The site on MESH1 (guanosine-3',5'-bis(diphosphate) 3'-pyrophosphohydrolase) poses a mixed chemical problem. Leucines, valines and a proline lie along helices among lysines and an arginine, beside a loop carrying an aspartate. A binder, here a nanobody, must cover nonpolar surface without stranding charged groups. All structures and binding effects described here are computed, not measured.

Target: MGSEAAALLEAADFAAGKHKGQRRKDPEGTPFINHPIGVARILAHEAGVTDIVVLQAALLHDTVEDTDTTFSEIEERFGEEVRHVVEEVTDDKALPKMERKRLQIERAPGSSPRAKLVKLADKLYNLRDLNRCTPQG

Starting nanobody: EVQLLESGGGLVQPGGSLRLSCAASGRTSNIVIMAWFRQAPGKERELVSEIILGRETNYADSVKGRFTISRDNSKNTLYLQMNSLKPEDTAVYYCNAYSLTRSRESDYWGQGTLVTVSS

Co-folded model of the target and the binder:
Amino acid sequence: MGSEAAALLEAADFAAGKHKGQRRKDPEGTPFINHPIGVARILAHEAGVTDIVVLQAALLHDTVEDTDTTFSEIEERFGEEVRHVVEEVTDDKALPKMERKRLQIERAPGSSPRAKLVKLADKLYNLRDLNRCTPQG
Amino acid sequence: EVQLLESGGGLVQPGGSLRLSCAASGRTSNIVIMAWFRQAPGKERELVSEIILGRETNYADSVKGRFTISRDNSKNTLYLQMNSLKPEDTAVYYCNAYSLTRSRESDYWGQGTLVTVSS
Repeated sequence: MGSEAAALLEAADFAAGKHKGQRRKDPEGTPFINHPIGVARILAHEAGVTDIVVLQAALLHDTVEDTDTTFSEIEERFGEEVRHVVEEVTDDKALPKMERKRLQIERAPGSSPRAKLVKLADKLYNLRDLNRCTPQG
Repeated sequence: EVQLLESGGGLVQPGGSLRLSCAASGRTSNIVIMAWFRQAPGKERELVSEIILGRETNYADSVKGRFTISRDNSKNTLYLQMNSLKPEDTAVYYCNAYSLTRSRESDYWGQGTLVTVSS
């Protein structure tokens, strides 16, 4: 149980606290924390990614977007590398309109490799989380 | 360590096609992204296309609809099908593999293959 396990638990604990009381938008209202854990699990178990920066960023990737967490708080707690990846993957709509336009210009197409991994795992989780639904009358 | 070997470059007329190949050998199990980059004379090297975790493909705007990236899972070979080639596609094309292990990230590059599009 090396320091990496403690690091993962630290990020998971932080994210769970920040997402406390939040729910997914599915009909069952699944606790939101299941999402970042599921994203990290895809990277670790399915893709074989062991990089602690990527895994922590996956656990934290919605904290700025969906909670009162700031990038400075992430940098203080988890370091610059993790903060940078979280910043790269934060949804433009969580930011003021002018910041959204600036980031759209600056980010395409040059996301870092770590950010690309987190973004893809996030897409995979969300696609798998969708039910196969017929239109509901 | 990963070795990348490109092939398939050459001289082609505008509107023509070429298929580039990149054979990967060595410790390939930790490769998480494979990509094609190109560098025209006097220009900075730019991303052309990439495959992330063997599942998602992305393309530079300048090549969308004309180029297709793919890989042969059985041969550890990355391909770039280039159709409707234009003089501005003239460049040295490089294969790139990004490897990510527990404590190390590594970028591997091939030596490049020249593509010249000229009438």

Numbering is sequential along each chain, rather than by an antibody scheme. Replacements are always in the nanobody, and each design is made from and compared with the current lead, initially the starting sequence.

## Design 1

L53I+R102L is predicted to impair binding severely, leaving no reliable pose. In the lead, CDR2's Leu53 rests against target Ala47, Leu117 and Leu120, while CDR3's Arg102 forms a salt bridge with target Glu4. Isoleucine branches closer to the backbone and leucine cannot pair with an acid, so either could be responsible.

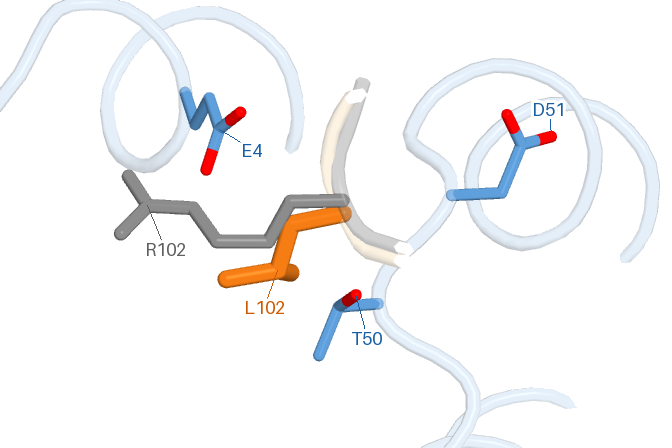
R102L, overlaid on the earlier pose near target Glu4, Thr50 and Asp51, with old side chain gray, new orange and target residues blue. Here and below, any dashes link polar atoms that lie close in one sampled model; some don't hold up in repeat predictions, and the text doesn't count them.

## Design 2

With Y98F+L100K, predicted binding is sharply reduced and the docking becomes uncertain. In CDR3, Tyr98 lies against target Pro113 and Leu100 against target Asp51. Lysine might seem a natural partner for that aspartate, but any benefit is not evident when Tyr98 also loses its hydroxyl.

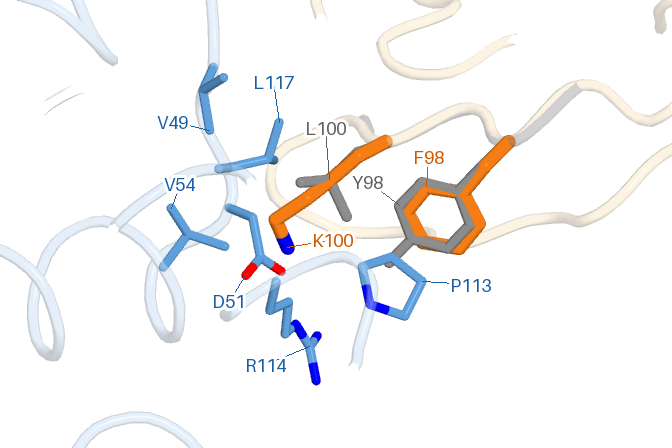
L100K and Y98F, overlaid on the earlier pose near target Asp51, Pro113 and Arg114.

## Design 3

For L100A+R102N, the predicted effect is positive. Ala100 touches target Val49 and makes backbone-to-backbone hydrogen bonds with target Thr50 and Asp51. Asn102 gives up the Glu4 salt bridge but keeps a backbone hydrogen bond to Thr50, and nanobody Leu53 leaves target Ala47. Smaller side chains may let CDR3 approach the target loop more closely. This becomes the current lead.

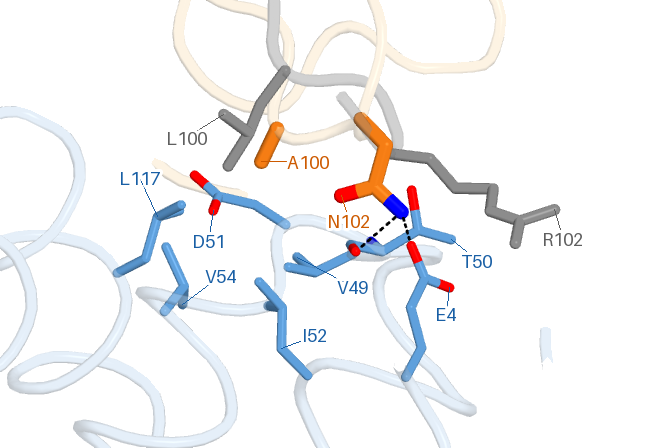
L100A and R102N beside target Glu4, Val49, Thr50 and Asp51.

## Design 4

T101S+N102Y is predicted to impair binding. Position 101 only grazes the target loop, before and after. Tyr102 leans on target Glu4 and Thr50 but lacks the backbone hydrogen bond of Asn102. Although Ala100 gains a bond to Thr50, the added aromatic contact apparently does not repay the changes.

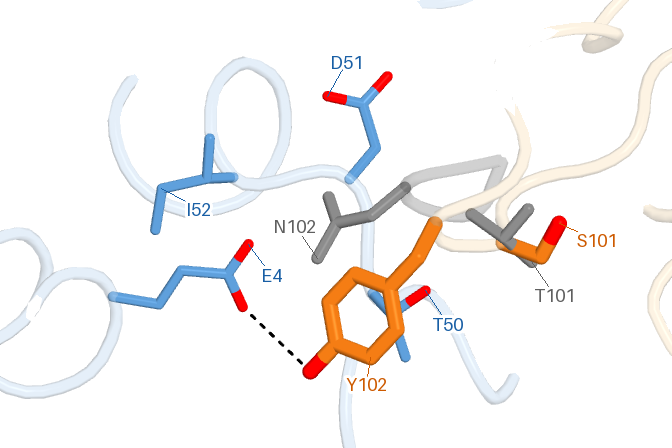
N102Y and T101S near target Glu4, Thr50 and Asp51.

## Design 5

N30Y+L53S has a strongly negative predicted effect, with no dependable pose. Asn30 in CDR1 merely brushes target Gly48, whereas Leu53 covers target Leu117 and Leu120. Small, polar serine would plausibly leave those leucines exposed, though the bulky Tyr30 may contribute.

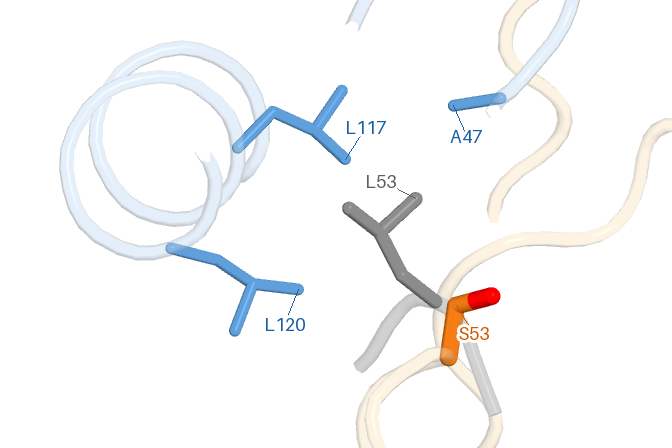
L53S beside target Ala47, Leu117 and Leu120.

## Design 6

After A100L+T101Y, predicted binding is essentially unchanged. Leu100 trades alanine's backbone bonds and Val49 contact for packing against target Asp51, and Tyr101 scarcely reaches target Thr50. Meanwhile, nanobody Leu53 regains target Ala47 and Asn102 gains a hydrogen bond to Thr50. Gains and losses seem to cancel, and the current lead stays.

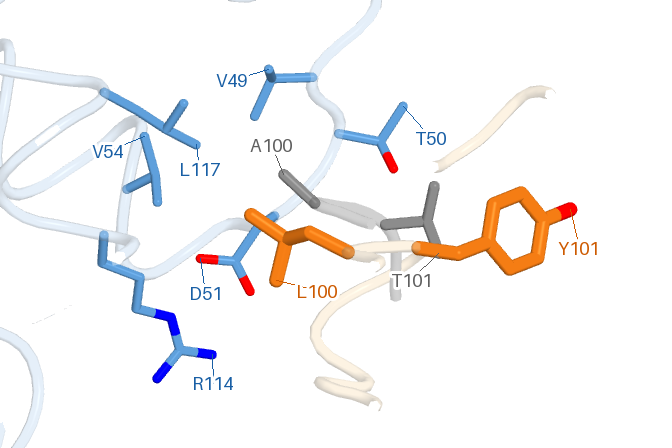
A100L and T101Y near target Val49, Thr50 and Asp51.

## Design 7

N30G+R55I is predicted to improve binding. Arg55 in CDR2 touches target Leu124 but holds its positive charge near target Arg128. Isoleucine keeps the leucine contact without that repulsion, a likely source of the gain, although the replacements are not tested separately. Gly30 makes no lasting contact, and Asn102 loses its backbone bond to target Thr50. Both replacements are carried forward.

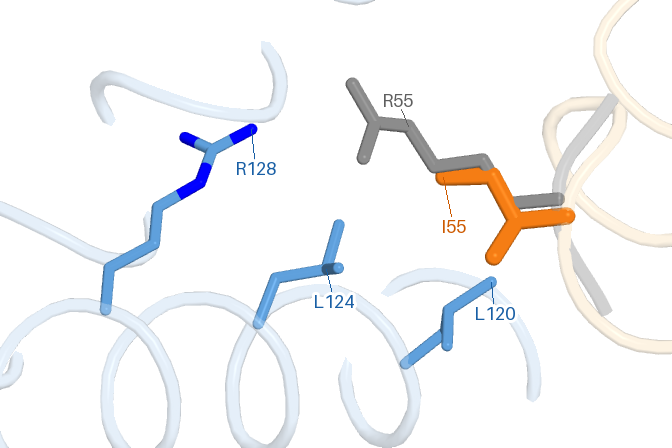
R55I beside target Leu120, Leu124 and Arg128.

## Design 8

Predicted binding is greatly reduced by I33Y+A100I, and no convincing complex emerges. Ile33 in CDR1 fits against target Pro113, Lys116 and Leu117, where tyrosine may be too large. Branched isoleucine at 100 could also disturb the backbone bonds that alanine makes with the target loop.

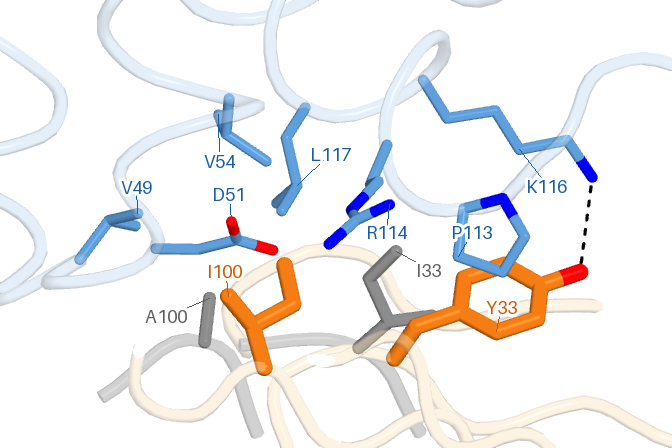
A100I and I33Y near target Asp51, Pro113, Lys116 and Leu117.

## Design 9

With A100L+N102G, predicted binding is improved. Leu100 again exchanges alanine's contacts for packing on target Asp51. Where Asn102 only skims target Thr50, Gly102 forms a backbone-to-backbone hydrogen bond with Asp51. Neighboring Ser103 gains hydrogen bonds to Asp51 and the backbone of target Ile52, plus one through its own backbone to target Arg114. Nanobody Ile55 loses target Leu124.

Since A100L brings no net gain in design 6, glycine's flexibility may be what lets this network form, though the backgrounds differ. This is now the current lead.

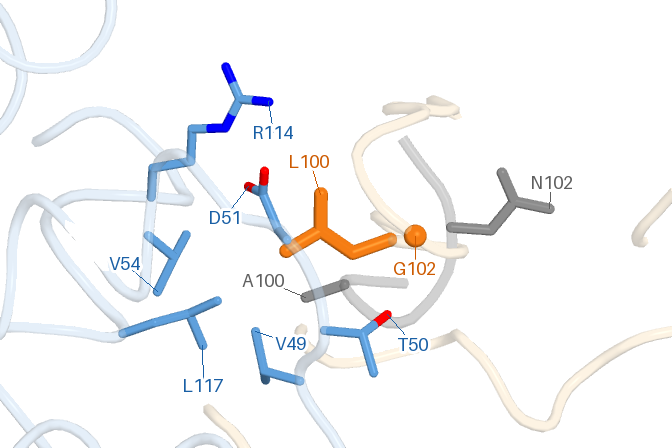
A100L and N102G near target Thr50, Asp51 and Arg114.

## Design 10

The predicted effect of G102R+E105Q is negative. Arg102 recovers the salt bridge to target Glu4 and the backbone bond to Thr50, but loses glycine's bond to Asp51. In CDR3, Gln105 still lies against target Arg114 but lacks the charge for Glu105's salt bridge. The recovered contacts appear not to offset these losses.

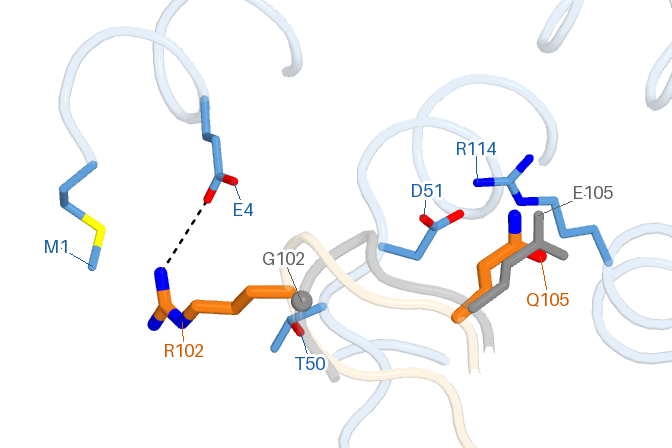
G102R and E105Q near target Glu4, Asp51 and Arg114.

## Design 11

E50M+G102L is predicted to impair binding drastically, and the nanobody has no trustworthy placement. Its Glu50 in CDR2 pairs with target Lys116, which neutral methionine cannot do. Leucine at 102 may also hinder the backbone's approach to target Asp51.

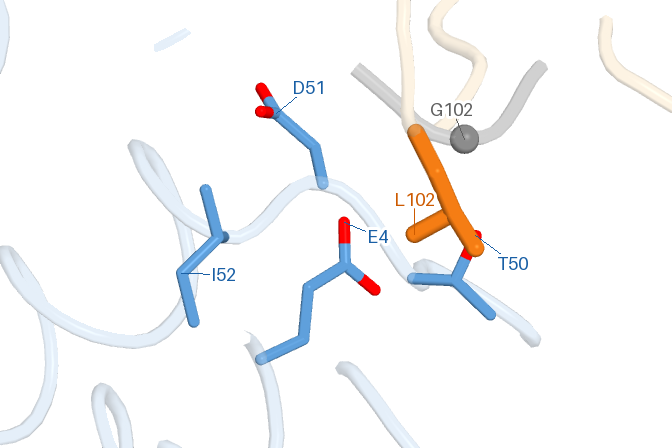
G102L, overlaid on the earlier pose near target Thr50, Asp51 and Ile52.

## Design 12

Y98D+L100F leaves predicted binding far weaker and the pose unresolved. Aspartate removes the ring that covers target Pro113, and phenylalanine puts a rigid, larger group where Leu100 meets target Asp51. Lost packing and crowding are both possible explanations.

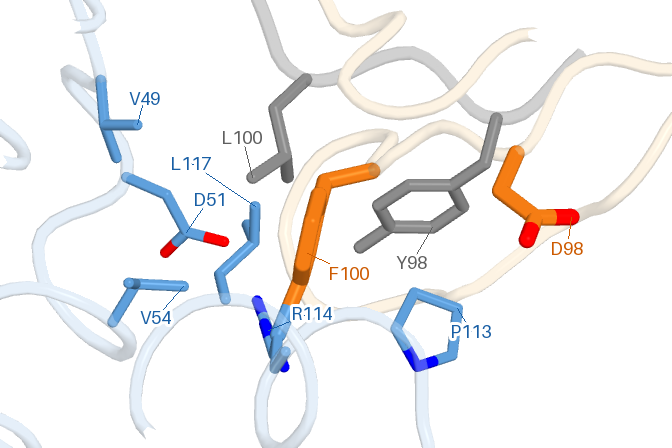
L100F and Y98D, overlaid on the earlier pose near target Asp51, Pro113 and Arg114.

## Design 13

For E56W+Y98K, the predicted effect is heavily negative, again without a credible pose. Glu56 in CDR2 touches target Leu120 and forms a salt bridge with target Lys123, a pairing tryptophan cannot supply. Lys98 replaces the ring at target Pro113 with a positive charge near basic target residues, which may add to the damage.

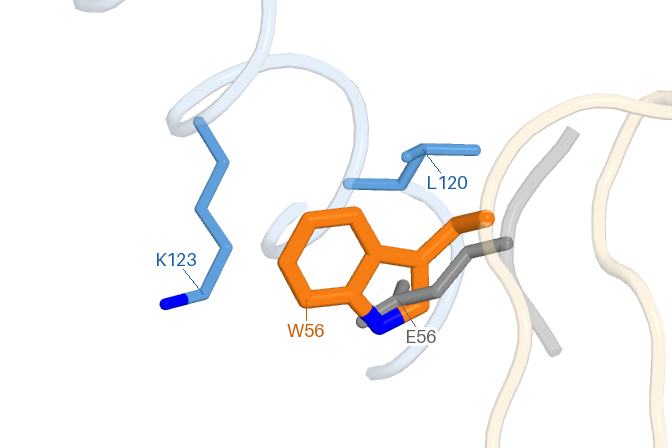
E56W beside target Leu120 and Lys123.

## Design 14

I55D+S103Y reduces predicted binding steeply and yields no settled docking. Ile55 now rests on target Leu120, a poor neighbor for charged aspartate. Tyrosine keeps a hydroxyl at 103, but probably holds it too far out to reproduce serine's bonds with target Asp51 and Ile52.

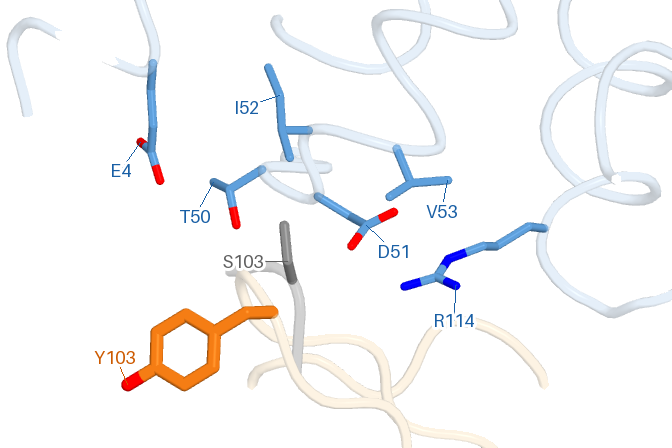
S103Y near target Asp51, Ile52 and Arg114.

## Design 15

Predicted binding is reduced with G102R+S103T. Arg102 contacts target Glu4 and Thr50 instead of bonding to Asp51. Thr103 keeps none of serine's contacts, and nanobody Glu105 loses its packing on target Arg114. Threonine's extra methyl may not fit, or arginine may reshape the loop.

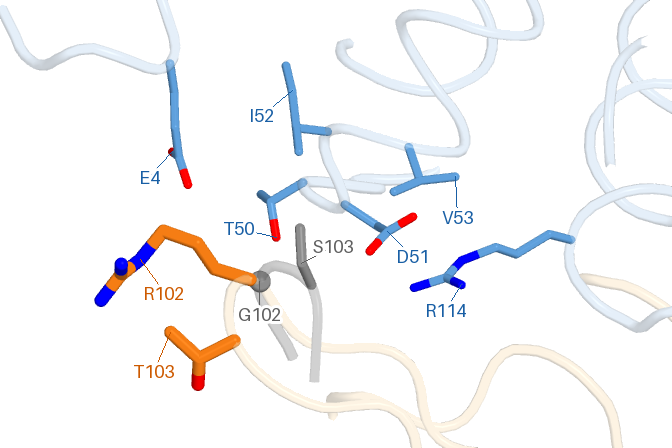
G102R and S103T near target Glu4, Asp51, Ile52 and Arg114.

## Design 16

G102A+E105S is predicted to impair binding. Ala102 makes only glancing contact with target Glu4 and Thr50, losing the bond to Asp51, and Ser105 no longer holds target Arg114. Ser103, though unchanged, loses its hydrogen bonds. Even a methyl at 102 may disturb the loop, but the missing salt bridge could matter too.

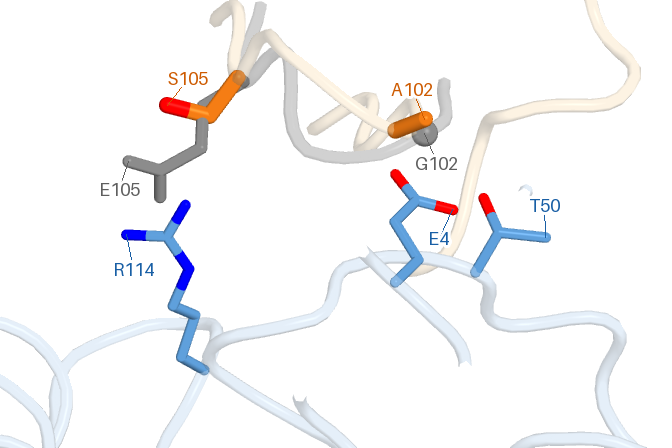
G102A and E105S near target Glu4, Thr50 and Arg114.

## What the target wants

Design 9 is the best overall, with a confidently modelled interface and predicted binding much improved over the start. Its net replacements are N30G+R55I+R102G.

Final nanobody: EVQLLESGGGLVQPGGSLRLSCAASGRTSGIVIMAWFRQAPGKERELVSEIILGIETNYADSVKGRFTISRDNSKNTLYLQMNSLKPEDTAVYYCNAYSLTGSRESDYWGQGTLVTVSS

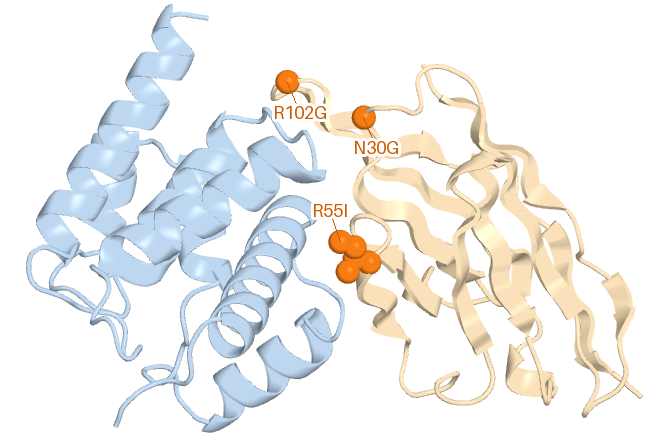
The final complex, with the target pale blue, the nanobody pale orange and side chains that differ from the start as orange spheres.

The predictions favor nonpolar cover for the target's helices: nanobody Val32, Ile33, Ile52, Leu53 and Ile55 over target Pro113, Lys116, Leu117 and Leu120, with the ring of Tyr98 on Pro113. They also favor keeping three nanobody acids, Glu50, Glu56 and Glu105, opposite target Lys116, Lys123 and Arg114, respectively.

At the target's Asp51 loop, close hydrogen bonding appears more valuable than a salt bridge to Glu4. The preferred CDR3 has glycine at 102 and serine at 103, alongside leucine at 100, where alanine also serves in earlier leads.

The predictions argue against positive charge near target Arg128, larger side chains at 102 and 103, polar replacements in the nonpolar patch, and removal of the paired acids. Because every design changes two positions, these preferences for individual residues remain inferences.